Designing a nanobody against a bacterial NADAR domain-containing protein

The site on this bacterial NADAR domain-containing protein posed a problem of mixed chemistry. Acidic and basic side chains lay close to small nonpolar residues, glutamine amides and the end of the modeled chain. Covering such a surface strips water from polar groups, a cost that a binder must repay with suitable partners. All structures here were computed, and the changes in binding were estimated from them without any experimental test.

Target sequence: MNEMPGTLDEVIRLAGAGRPMKYVFFWGHRPQRDGSIGTGCLSQWWPSVFTVDGVRFASAEHYMMWRKALLFGDEESAGRIVAASHPRQAKMLGRRVRGFDEQTLVDHRWSIVVDASVAKFGQRPELRDFLLGTSKRILVEASPTDRIWGIGLSATDDRVHDPAQWRGLNLLGFALMEARTQLT

Starting nanobody (VHH): QVQLVESGGGSVQAGGSLRLSCAASGNTSSIMTMGWFRQGPGKEREGVASISIRFDIIYYTDSVKGRFTISQDNAKNTIYLQMNSLKPEDTAMYFCAGGDKRKAGLLSPEDADYWGRGTQVTVSS

The two are predicted to dock like this:
């Protein structure tokens, strides 16, 4: 009864069992014209100052790349990432992290994004209100190209309302939903 | 082996300010939330403010919003309660508490695994 899907397989199972599913599709970090908070705030690149364990980050992307650097013991990269002025720079520095092992990152990446999201959305009342206001909807990154964090489909694609046809894992959507649950 | 020690209580005139401190020592790594409770004469103990240690997520009871501020110093394992615009109804024994579980909202007495001995705050009219 209180089951909220946390994986693609679970969403497919629930949808296939006839459960009505409502979605929020998001992609990009574009602000609303009137200055209000919209789905752009769900992007890892949304400007959002937050702290975790006493360390300050300018965006969820900064946190993700910092945790990647620490995961592989690259403290020099971690320092440069925190100091980066833009999430683009943080991402570029994260690509250069030394000692990288793909399976290790795969094992930790979801929980890293959950932690970032809890801090980001929990520390800013306007962001917390937006995330909690999505209620029980399935959050879906409708990225036409990202098949890990998104679904590999644009929001305008006819297939987006059928999870069995998604072409990506939607890990960001599910991490945001987990953060929503921890903040409820 | 977790010990919580409060300090900073005392007497003050209405409208005044006090700052409480609570230092945690011992095996503090399991603490996920810390907070302040108070118990006034003839009243039940009530939650006042809570802070998530890792994520700095803060909650207040309605009667103190805008007047009290909870904060922390992670390096010192210490939380603070800055109490401004104090009223006689704020008179109470104030207790520091900590819990190993993270939950949304104020730390509840049921989820508080550790308690300090308390520090008295008296606000005279």

Residues were numbered sequentially along each chain, not by an antibody scheme. In the starting model, the binder's CDR2 loop supplied most of the interface. Its R54 formed salt bridges with target D53 and D115, while F55 lay against target V52, D115, V118 and A119. Binder D56 hydrogen-bonded to target T51, and binder I57 covered target G122. From CDR3, R102 and A104 touched target Q182 and T184, respectively. Each mutation was made in the parent, the best binder so far, and judged against it.

1. R54G was predicted to weaken binding. Besides forming its salt bridges, the arginine had rested against target D53 and shared a backbone hydrogen bond with it. Glycine removed the entire side chain, and the variant had no reliable placement on the target.

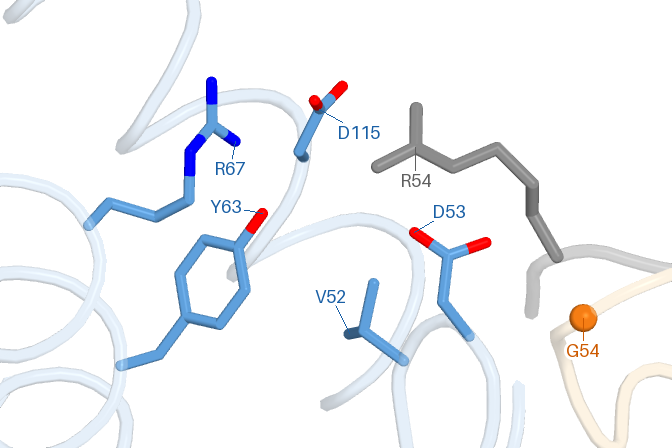
R54G overlaid on the parent's pose near target D53, R67 and D115, with the old side chain gray, the new residue orange and the target's residues blue. Only one of the repeated predictions is pictured each time, with dashes for its possible hydrogen bonds; the discussion ignores those that don't recur across predictions.

2. R54L was disfavored by the calculation. Leucine offered nonpolar bulk but nothing to pair with the target's aspartates, which may explain why no convincing binding mode emerged.

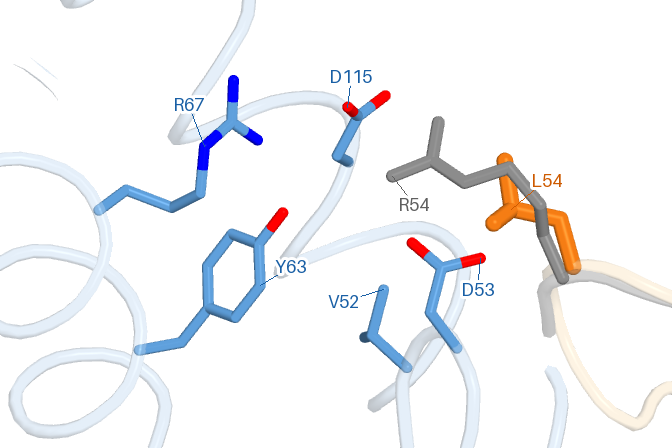
R54L overlaid on the parent's pose beside target V52, D53 and D115.

3. With R54W, predicted affinity decreased. Tryptophan, though large and able to donate a hydrogen bond, lacked arginine's charge and flexibility, and the binder's position became uncertain. Size alone apparently could not replace the salt bridges.

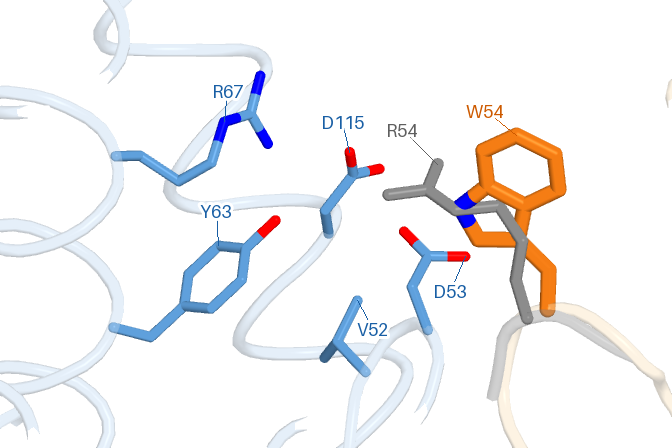
R54W superimposed on the parent's pose, with target D53, Y63 and D115.

4. A104V was predicted to stabilize the complex. Alanine had touched target T184, whereas valine lay against target L183 and formed a backbone-to-backbone hydrogen bond with target Q182. Because that bond used no side-chain atoms, the gain may have reflected how the loop sat as much as valine itself. This variant became the parent.

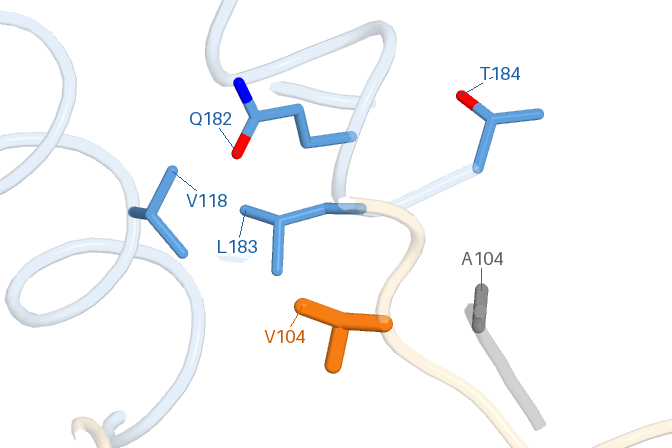
A104V with target Q182, L183 and T184.

5. R54N was strongly disfavored by the calculation. Asparagine was polar but neutral, and probably too short to span target D53 and D115 as arginine had. The model gave no dependable arrangement of the complex.

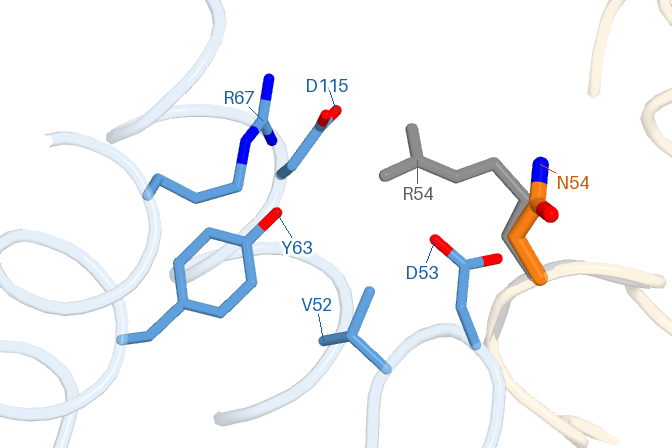
R54N placed on the parent's pose near target D53, R67 and D115.

6. G105Y increased predicted affinity. Glycine had made no consistent contact, while tyrosine settled against target L183, and the binder's neighboring V104 gained packing against target Q182. Covering a nonpolar leucine with an aromatic ring plausibly helped, and replacing glycine may also have steadied the loop. The mutation was carried forward.

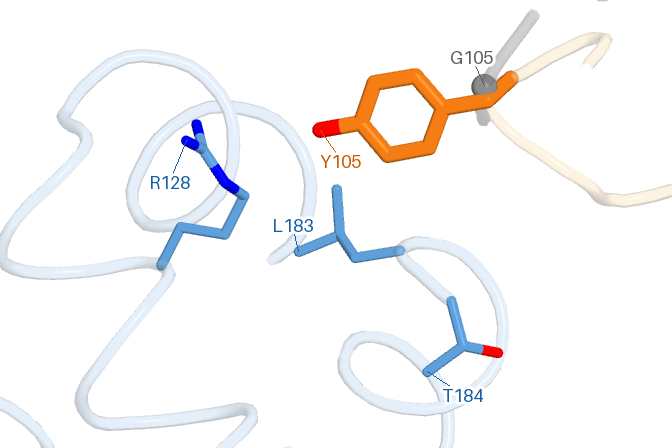
G105Y with target R128, L183 and T184.

7. R54G, now in the parent carrying V104 and Y105, was predicted to weaken binding greatly. With the salt bridges to target D53 and D115 gone, the binder again could not be placed reliably. The added CDR3 contacts did not appear to compensate.

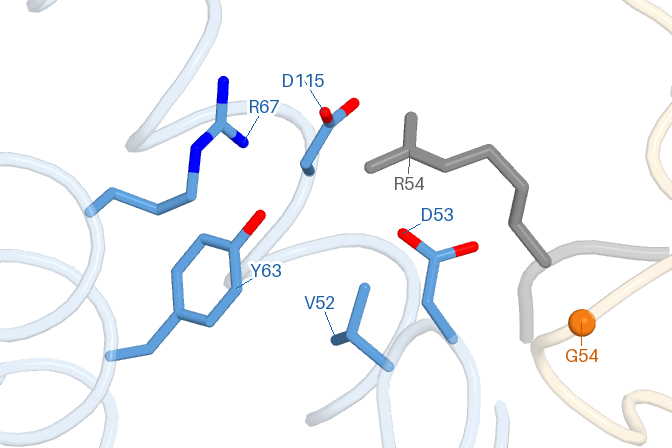
R54G laid over the parent's pose beside target D53, Y63 and D115.

8. V104A, a return to the original residue, was predicted to strengthen binding. Alanine gave up valine's packing against target Q182 but kept the backbone hydrogen bond to it and the contact with target L183. These contacts did not explain the gain. One possibility was that, with Y105 alongside, the loop no longer benefited from a branched side chain, so the better residue depended on its neighbors. The new parent carried A104 and Y105.

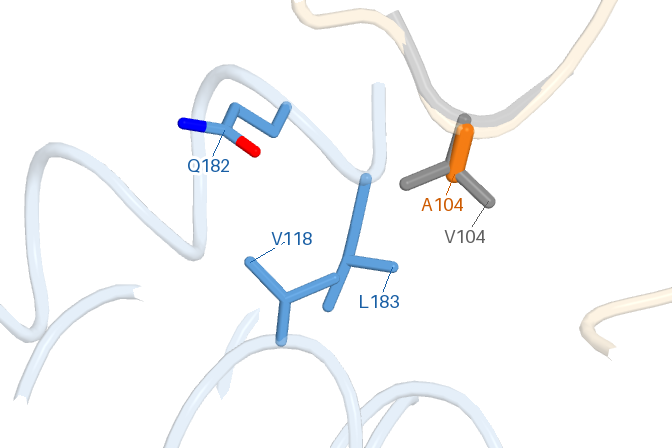
V104A with target V118, Q182 and L183.

9. R102F was predicted to destabilize the complex severely. In this parent, the arginine formed a salt bridge with target D115 as well as leaning on target Q182. Phenylalanine found no lasting contact, the binder shifted, and its A104 lost touch with target L183. The charge pair had probably helped hold CDR3 in place.

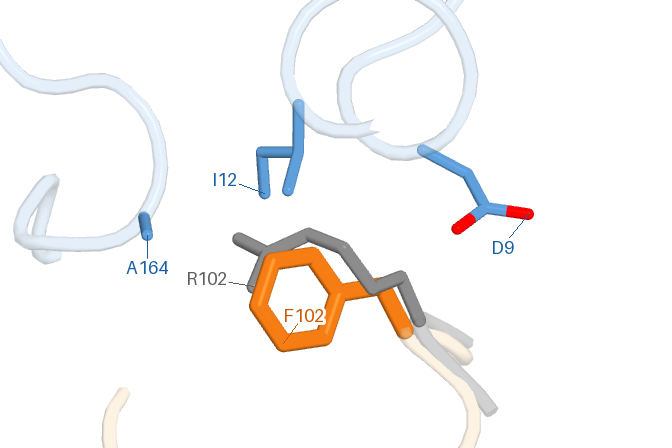
R102F with the parent binder overlaid on the variant's pose, showing target D9, I12 and A164.

10. I57L left predicted affinity essentially unchanged. Isoleucine had contacted target V118 and G122, while leucine contacted target G122 and Q123, and binder R102 gained a hydrogen bond to target Q182. The two equally sized nonpolar side chains seemed to serve similarly well. The parent kept I57.

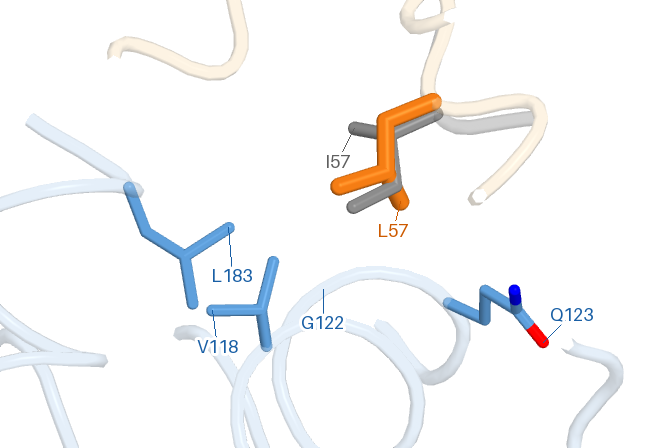
I57L with target V118, G122 and Q123.

11. Predicted affinity fell sharply with I57A. No trustworthy pose remained, and a methyl group was probably too small to cover target V118 and G122. Where a target presents glycine, the binder often has to supply the bulk for close packing.

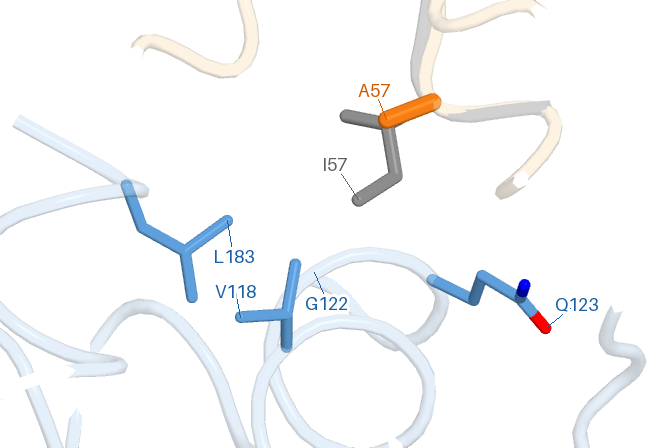
I57A overlaid on the parent's pose near target V118, G122 and Q123.

12. The calculation disfavored Y105R. Arginine exchanged tyrosine's packing against target L183 for a hydrogen bond to that residue's backbone, and binder A104 also lost its contact with the leucine. Nonpolar coverage seemed worth more here than a polar bond that had to compete with water.

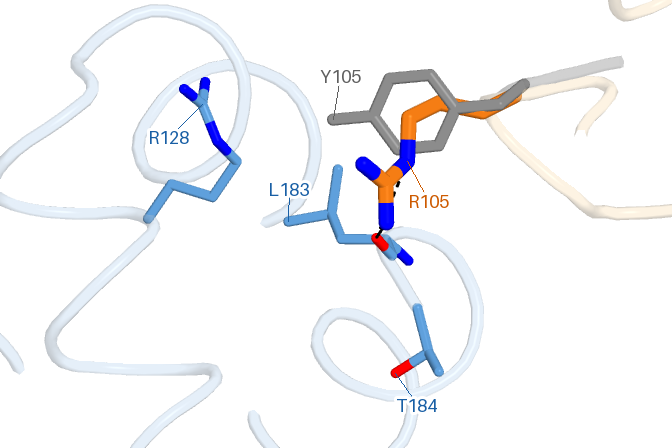
Y105R with target R128, L183 and T184.

13. R102P caused a large decrease in predicted affinity. Proline lost the salt bridge to target D115 and only grazed target Q182, while the binder moved and its A104 parted from target L183. Proline's rigidity may have contributed, but the similar result with phenylalanine pointed to the missing arginine.

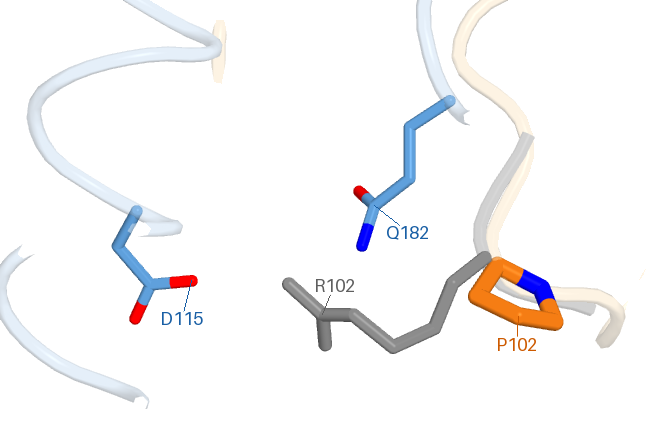
R102P with target D115 and Q182.

14. R54Y was predicted to destabilize the complex markedly. Tyrosine's hydroxyl could not reproduce the ionic pairing with target D53 and D115, and the binding mode was unresolved. Like every earlier replacement here, it was neutral, suggesting that arginine's charge and reach outweighed any repulsion from nearby target R67.

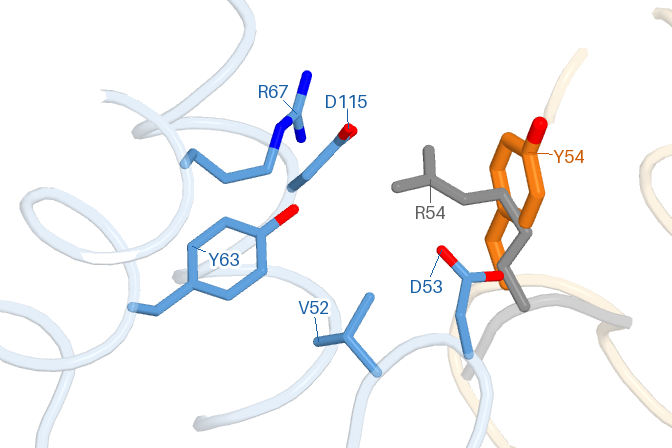
R54Y superimposed on the parent's pose, with target D53, R67 and D115.

15. F55E was heavily disfavored by the calculation. Phenylalanine had covered target V52, D115, V118 and A119, with its backbone hydrogen-bonded to target Q123. The variant had no well-defined pose. Glutamate would have brought negative charge into a largely nonpolar patch beside an aspartate, a likely penalty on top of losing the ring.

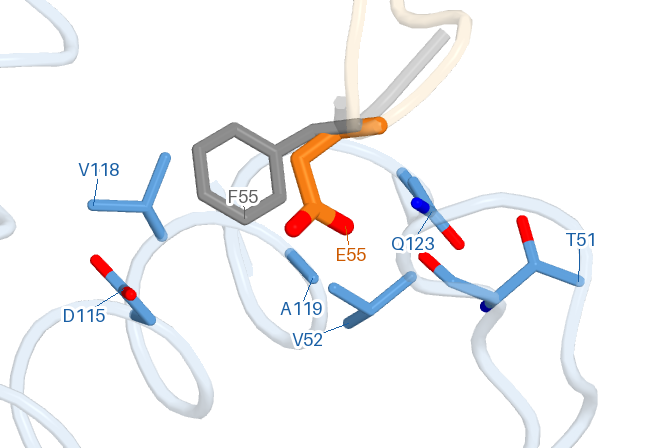
F55E placed on the parent's pose among target V52, D115, V118 and A119.

16. I57S was predicted to weaken binding substantially. Small, polar serine offered little to replace isoleucine's packing against target V118 and G122, and the model could not settle on a placement. Together with the alanine and leucine results, this suggested a need for nonpolar bulk.

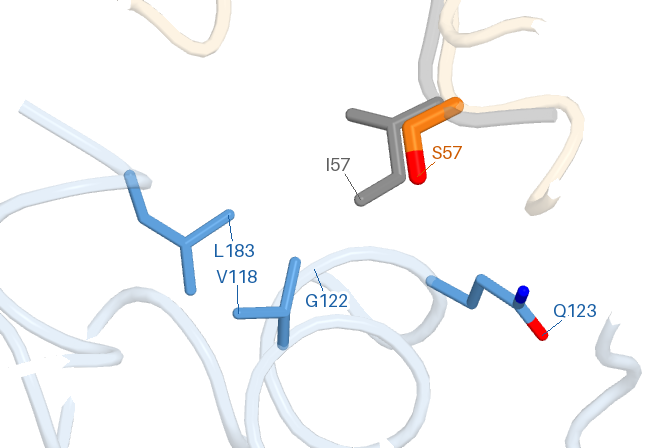
I57S laid over the parent's pose near target V118, G122 and Q123.

17. With K103Y, predicted affinity decreased steeply. Lysine had donated a hydrogen bond to the backbone of target T184, whereas the tyrosine variant could not be positioned with confidence. A flexible, positively charged side chain probably suited the end of the target chain better than a rigid ring.

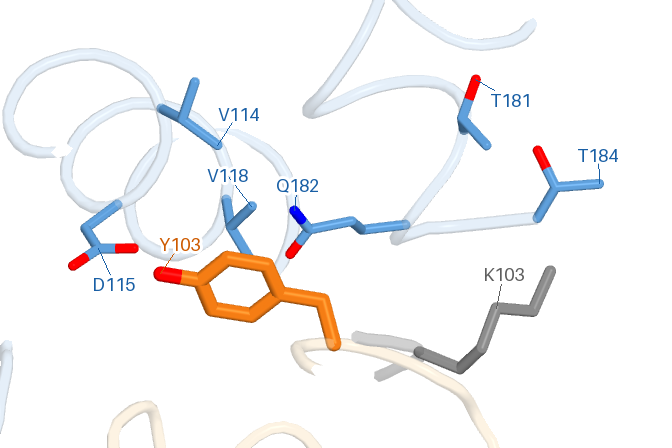
K103Y overlaid on the parent's pose near target T181, Q182 and T184.

The best design was the parent established in trial 8. Because position 104 had returned to alanine, it differed from the start only by G105Y, yet it was strongly favored over the start by the calculation, and its interface was modeled with confidence.

Final nanobody: QVQLVESGGGSVQAGGSLRLSCAASGNTSSIMTMGWFRQGPGKEREGVASISIRFDIIYYTDSVKGRFTISQDNAKNTIYLQMNSLKPEDTAMYFCAGGDKRKAYLLSPEDADYWGRGTQVTVSS

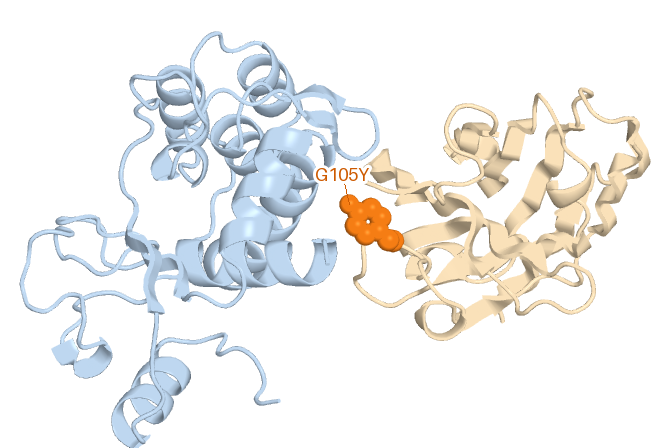
The whole final complex, with the target pale blue, the binder pale orange and the side chain introduced by G105Y as orange spheres.

For this target, the predictions favored positive charge beside nonpolar packing. In the binder, that meant arginine at 54 for target D53 and D115, arginine at 102 for target D115, and lysine at 103 for the backbone of target T184. They also favored phenylalanine at 55 over the target's valine and alanine patch, isoleucine or leucine at 57 over target G122, and tyrosine at 105 against target L183. With that tyrosine present, alanine was preferred to valine at 104, where the backbone bonded to target Q182. The changes to avoid, by these predictions, were neutral replacements at binder positions 54, 102 and 103, an acidic residue at 55, a small residue at 57, and arginine in place of the ring at 105.